Q: How does a small protein grip a surface where exposed aromatic rings, which favor burial, sit among charges that need partners or water? The target is a protein from Actinomycetaceae, annotated as an Orthopoxovirus protein of family PF05708.

Target: MTHRFRTLSISILSTALAFALSTPAVATPEDTVAQILQITPGVSRDELIHAANDWASENGTTSEEALRMALDQLLEEQSSNAAAHTGSSGAKLNSSPLDAATGSTSTLPKSWYKGDVYYTPTGAPWAHVGIYGGTWWVVEASGPGYKSDWYRHTSITIRSGAKQVYYHVPQATQDAAADYAYNNLRGYRYNLNFAFNKSKNPWMLNCSQLVWYAYKYGAGVDIDSNGGPGVYPHDIVEGPLAHTYANL

Starting binder: MLDDIDLDDLLDAIDADDDFDDEEKKEIKERAKNGRKFYKKNKDKADEDGRMRFKRKDHPDLDDFRFLQSAIRDVFGKDAVDQDVEIDD

The predicted pose of the binder on its target:
Amino acid sequence: MTHRFRTLSISILSTALAFALSTPAVATPEDTVAQILQITPGVSRDELIHAANDWASENGTTSEEALRMALDQLLEEQSSNAAAHTGSSGAKLNSSPLDAATGSTSTLPKSWYKGDVYYTPTGAPWAHVGIYGGTWWVVEASGPGYKSDWYRHTSITIRSGAKQVYYHVPQATQDAAADYAYNNLRGYRYNLNFAFNKSKNPWMLNCSQLVWYAYKYGAGVDIDSNGGPGVYPHDIVEGPLAHTYANL
Amino acid sequence: MLDDIDLDDLLDAIDADDDFDDEEKKEIKERAKNGRKFYKKNKDKADEDGRMRFKRKDHPDLDDFRFLQSAIRDVFGKDAVDQDVEIDD
Repeated sequence: MTHRFRTLSISILSTALAFALSTPAVATPEDTVAQILQITPGVSRDELIHAANDWASENGTTSEEALRMALDQLLEEQSSNAAAHTGSSGAKLNSSPLDAATGSTSTLPKSWYKGDVYYTPTGAPWAHVGIYGGTWWVVEASGPGYKSDWYRHTSITIRSGAKQVYYHVPQATQDAAADYAYNNLRGYRYNLNFAFNKSKNPWMLNCSQLVWYAYKYGAGVDIDSNGGPGVYPHDIVEGPLAHTYANL
Repeated sequence: MLDDIDLDDLLDAIDADDDFDDEEKKEIKERAKNGRKFYKKNKDKADEDGRMRFKRKDHPDLDDFRFLQSAIRDVFGKDAVDQDVEIDD
């Protein structure tokens, strides 16, 4: 009789609680939009839905699927950014993404090659990347309130878990990407919409968008190996062409 | 085209560049000289596609050769170097 008092239901509930702690809940369309907007403050609901509709139309899918893909990518980037911080402190992944920003800081070193890319964990939901316009300076979209520009590497702060990569392409390809970034991708306002950041004619640029555009349009190489509606820092540095040569 | 580039002309252009301090200019010149040395040693090792492919572990001077290619393109234009180098690693 005690079995029918749902001790078994409590056991099933415990199983549900375990999966809720280790995996995201399945979202309805309304929940998907709400979660994206929570992660990307400053993006309006109308802007997000319009971008999803446009991407879905271009890619032969539904806006619901586009939004689901966008949320999955955002959550993957959050997890990757958090893991980069906590690699030295443990494997606890149920903390808020902002708690993962407690690592030590240092100054960005010069690159090995022109067109190399650096990655650093951040306190934001996403990590940060920039492209070396030369061995001693970087072109990047630094963040909200800054236009994309170039900076000496010595003016750039990175966090523990940062890394530098080059791509398995000819040096001429990296040079072209770097030159494109310097000549074409400076002066943009910061784009908070990582979810749909691959438009052909951007008004604004975020960090991964800038680096991706440099290679895509400057050199004819797509360094975002997983596709999808957004390009994120971990996609930029973990693709099949990327080679990590320094853990910082 | 690298055979046609006078290294002294490149070094003079680097010396005249106000974007670099004296320490950076010294490093640039050292890397450029090392890169040319690598090129002269290895220029006949291009494959059938005209590409040079090296493992970095076998060729420590490879980094300076790739740097030289970038420096030549910066000074003399994007078409000044017609050789491709890939890292096989």

A: It has to cover the rings while satisfying the polar groups. All structures and binding effects here are computed predictions, not measurements. The binder has 89 residues, and every residue mentioned above 100 is the target's. Each candidate modifies the template, the best design so far.

Q: Take D84E/I87L, on a binder strand. D84 rests against P170, while I87 packs on Y113 and Y166 and hydrogen-bonds through its backbone to H168. True or false: binding changes very little.

A: False; predicted binding deteriorates sharply, leaving no reliable pose. Both substitutions preserve chemical character, so the strand may be sensitive to length and branching.

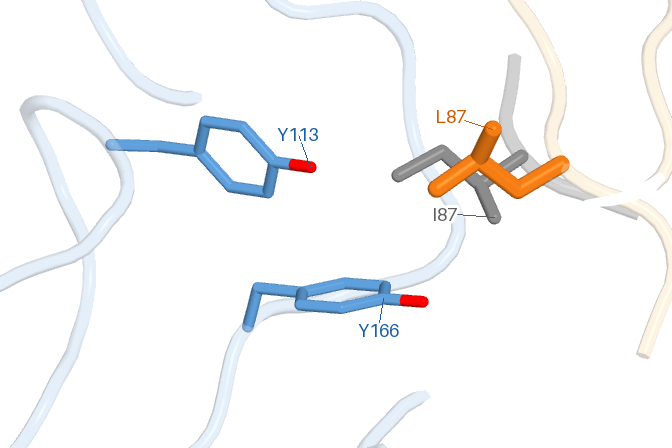
I87L overlaid on the template pose near Y113 and Y166, with the old side chain gray, the new one orange and target residues blue. Dashes in these pictures mark polar contacts in a single prediction; the text counts only contacts that most of the models share.

Q: R31 in helix 2 grazes W112 and T135. S70 in helix 3 touches K114 and hydrogen-bonds to Q171 and D175. Which way would R31L/S70D move binding?

A: Far downward, in the prediction, with no convincing placement. Aspartate may be repelled by D175, though R31L could also contribute.

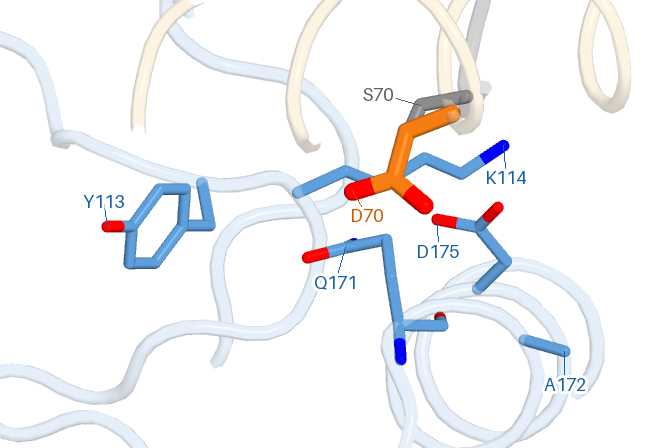
S70D overlaid on the template pose near K114, Q171 and D175.

Q: E24 lies against W136 and forms a salt bridge with R152; D63 touches and hydrogen-bonds to Y113. What do you expect from E24D/D63I?

A: Much weaker predicted binding and an uncertain pose. The shorter acid may fall short of R152, and isoleucine's side chain cannot hydrogen-bond.

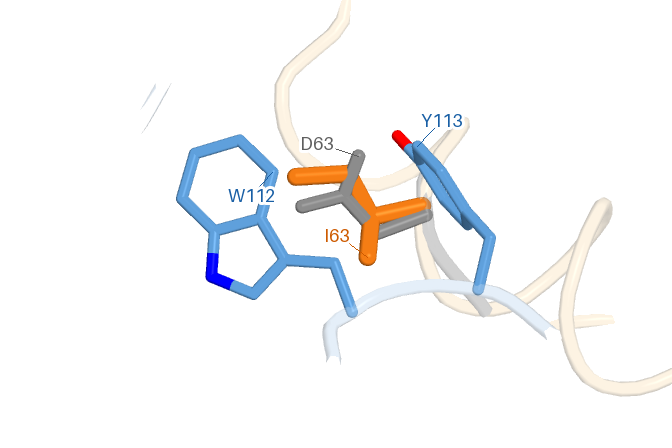
D63I overlaid on the template pose near W112 and Y113.

Q: E27 pairs with K110 and rests on W136, while S70 bonds to Q171 and D175. True or false: E27Y/S70G makes little difference.

A: False; modelled binding falls steeply, and no pose is dependable. The pair removes a charge and a hydroxyl that both have partners, and glycine may loosen the helix.

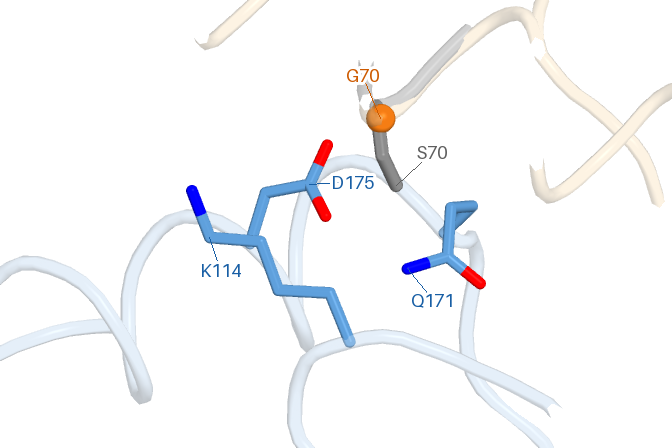
S70G overlaid on the template pose near K114, Q171 and D175.

Q: The loop residue F20 packs on W136 and W137, and E27 meets K110 and W136. Where would F20W/E27L take binding?

A: Most likely far down, as the prediction finds no settled arrangement. Tryptophan may be too bulky here, and leucine cannot pair with K110.

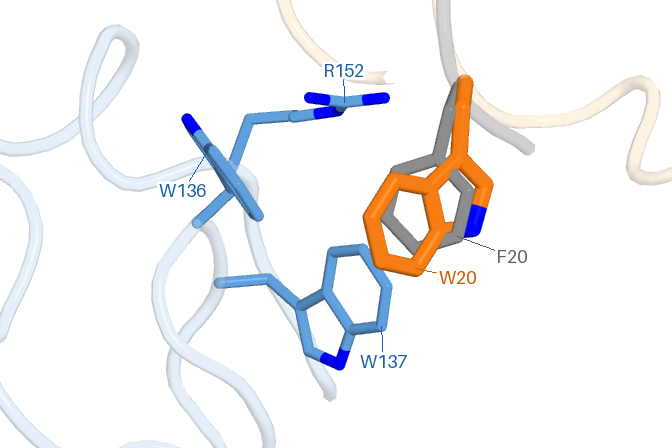
F20W overlaid on the template pose near W136, W137 and R152.

Q: D63 bonds to Y113, and I87 lies against Y113 and Y166. What should D63P/I87M do?

A: Probably weaken binding; the predicted pose is unreliable. Like isoleucine, proline offers Y113 no side-chain hydrogen bond, and flexible methionine may fit the tyrosines less snugly.

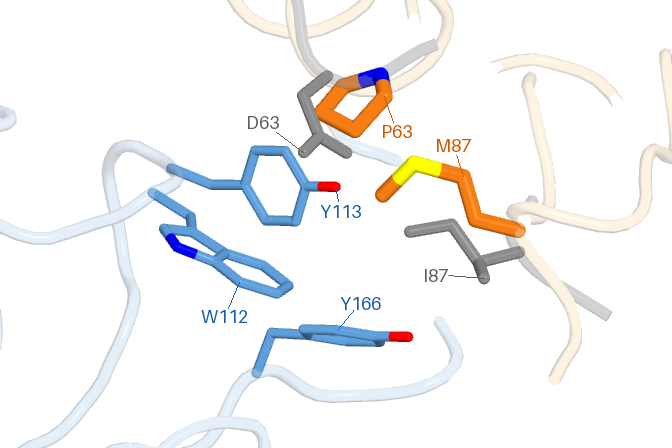
D63P and I87M overlaid on the template pose near W112, Y113 and Y166.

Q: I72 in helix 3 has no lasting target contact; I87 has its two tyrosines and the backbone bond to H168. True or false: I72V/I87V leaves binding about the same.

A: False; predicted binding improves, and this becomes the template. V72 makes no steady contact either. V87 keeps both tyrosines but loses the H168 bond, while R51 gains contact with P170, D84 with A172, and E86 with H168. Unlike leucine or methionine, valine retains isoleucine's branching next to the backbone, which suits strands, and its smaller size may let the strand settle. I72V could share the credit.

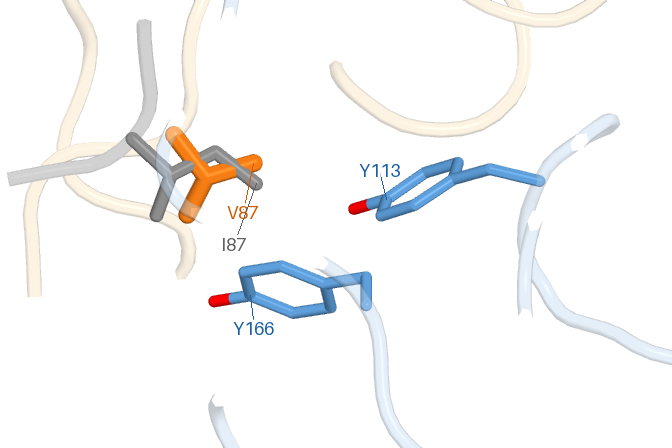
I87V beside Y113 and Y166.

Q: Neither D49, in a loop, nor D61, in helix 3, steadily touches the target. Which direction would D49K/D61G send binding?

A: Upward, by the prediction, so both substitutions join the template. Neither new residue makes a steady contact, and R51 leaves P170, so contacts do not explain the gain. Reducing this acidic binder's negative charge might help.

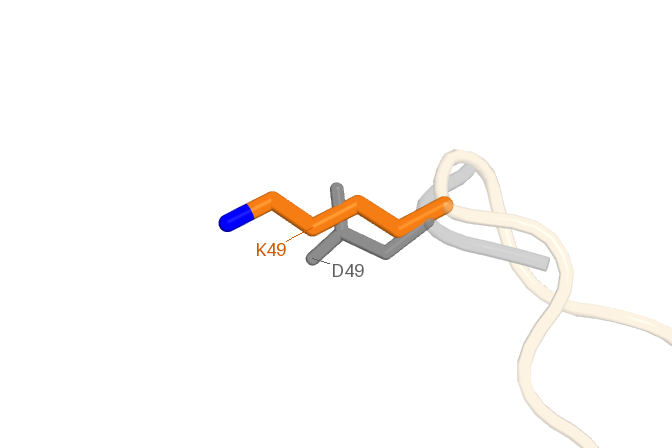
D49K, with no target residue close enough to draw.

Q: E27 pairs with K110. D74 forms a salt bridge with K114 but sits near the like-charged D179. What do you anticipate for E27L/D74E?

A: A large predicted loss, without a trustworthy pose. Leucine again forfeits the K110 pairing, and a longer acid at 74 might approach D179 too closely.

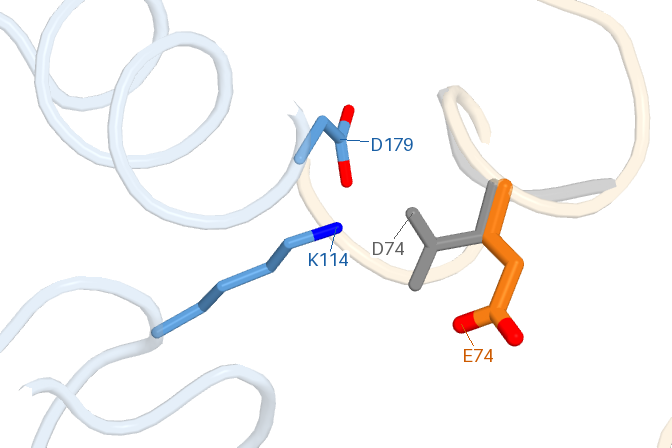
D74E overlaid on the template pose near K114 and D179.

Q: Q83, in a loop, has no regular target contact, and E86 now packs on V169. True or false: Q83V/E86I hardly affects binding.

A: False; computed binding deteriorates. V83 gains no steady contact, and I86 packs on P170 instead. V87 recovers the backbone bond to H168 but loses Y113, as does the hydrogen bond from R56. This suggests that engaging Y113 matters more than that backbone bond.

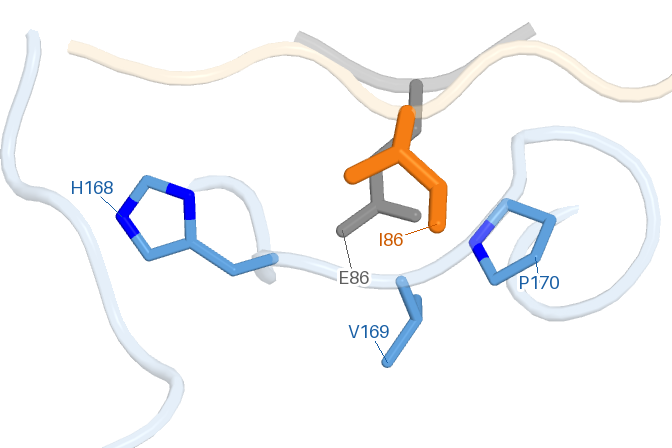
E86I beside H168, V169 and P170.

Q: E27 contacts K110 and W136. D84 touches P170 and A172 and hydrogen-bonds to the A172 backbone. How would binding move under E27H/D84S?

A: Steeply down, it is predicted, with the placement unresolved. Histidine lacks the negative charge for K110, and serine may not reach A172.

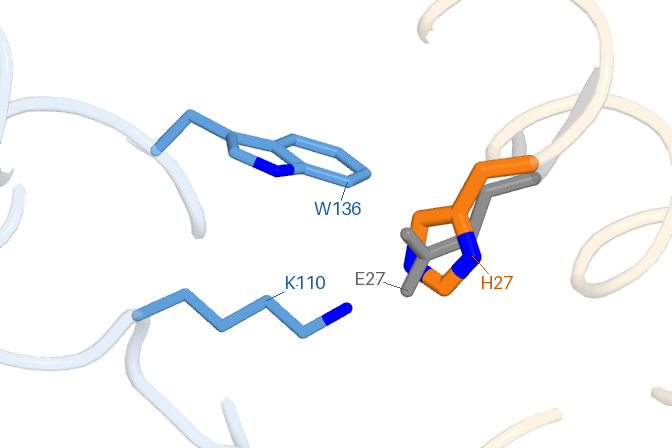
E27H overlaid on the template pose near K110 and W136.

Q: E24 pairs with R152, and both it and F67 in helix 3 pack on W136. What would E24P/F67R do?

A: Greatly weaken predicted binding, leaving no credible pose. Proline removes the salt bridge and may distort helix 2, while arginine puts charge where a ring covered tryptophan.

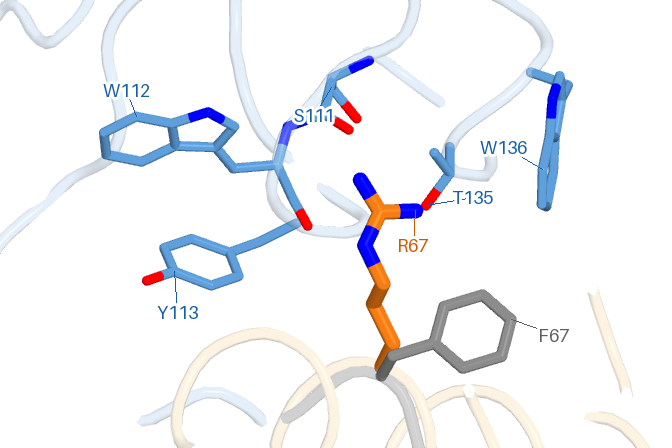
F67R overlaid on the template pose near W112, Y113 and W136.

Q: R66 packs on Y113 and Q171 and hydrogen-bonds to the latter. The terminal D89 bonds to Y166, H168 and H243, also resting on both histidines. True or false: R66V/D89I changes little.

A: False; expected binding drops heavily, and the pose is doubtful. Neither hydrocarbon side chain can replace those hydrogen bonds, which probably explains the loss.

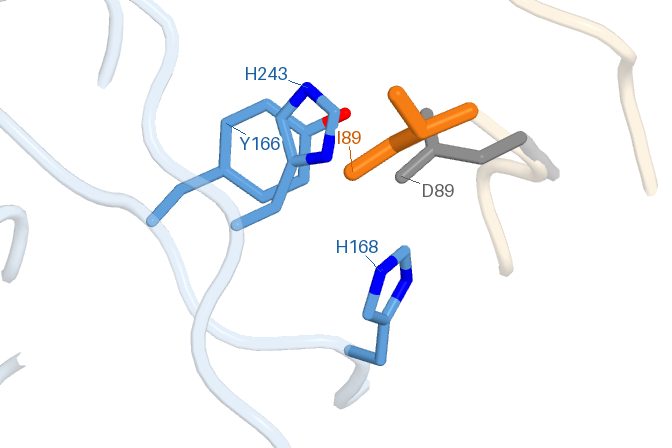
D89I overlaid on the template pose near Y166, H168 and H243.

Q: R31 brushes W112 and T135, and V85 forms a backbone-to-backbone hydrogen bond with Q171. Which way does R31F/V85Q point?

A: Strongly downward in the prediction, with no firm pose. Glutamine could keep that bond but favors strands less than valine, and phenylalanine may crowd the target's rings.

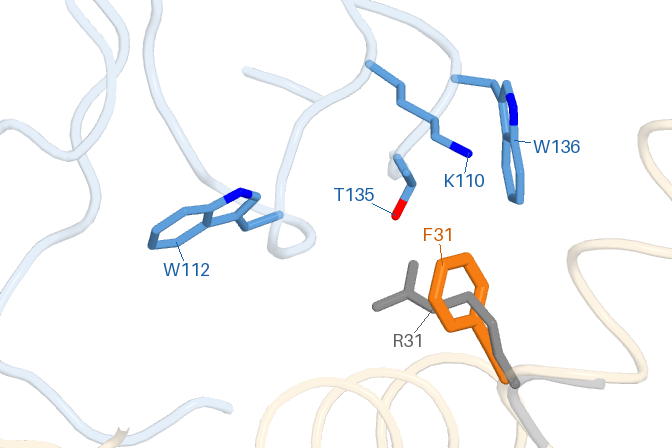
R31F overlaid on the template pose near W112, T135 and W136.

Q: With E27 against K110 and W136, and R31 just reaching W112 and T135, what do you expect of E27S/R31K?

A: Far weaker modelled binding and no clear placement. Lysine preserves the charge at 31, so suspicion falls on the lost K110 salt bridge. Every replacement of E27 accompanies a large predicted loss, but so does every replacement of R31, and none is isolated.

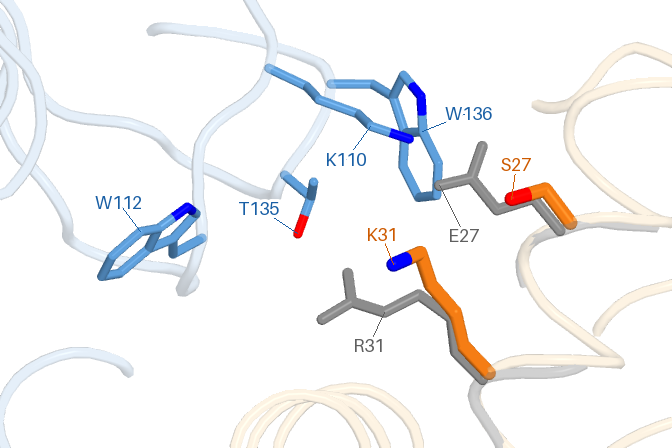
E27S and R31K overlaid on the template pose near K110, W112, T135 and W136.

Q: Which design is best overall?

A: The one carrying D49K/D61G/I72V/I87V, with a confidently modelled interface and far better predicted binding than the start.

Final binder: MLDDIDLDDLLDAIDADDDFDDEEKKEIKERAKNGRKFYKKNKDKADEKGRMRFKRKDHPGLDDFRFLQSAVRDVFGKDAVDQDVEVDD

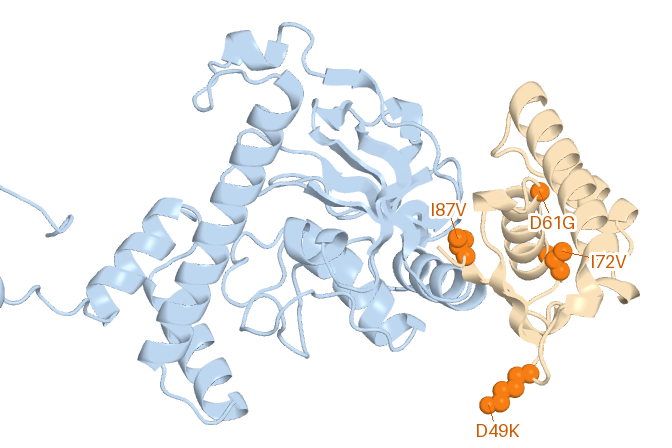
The whole final complex, target pale blue and binder pale orange, with side chains that differ from the start as orange spheres.

Q: What does this target want from a binder?

A: The predictions favor surrounding W136 with hydrophobic F20, I28 and F67, flanked by glutamates at 24 and 27 that reach R152 and K110. Y113 takes hydrogen bonds from R56 and D63. Along helix 3, R66 and the small hydroxyl of S70 engage Q171, S70 and R73 meet D175, and D74 pairs with K114.

On the strand, they favor a short acid at 84, valine's backbone bond at 85, glutamate at 86 and a compact branched residue at 87, followed by an acid at 89 for Y166 and the histidines. Less negative charge away from the interface may also help. Because substitutions come in pairs, individual preferences remain inferences, but the predictions argue against stripping partnered polar groups, putting charge at 67, or assuming that a similar side chain will fit.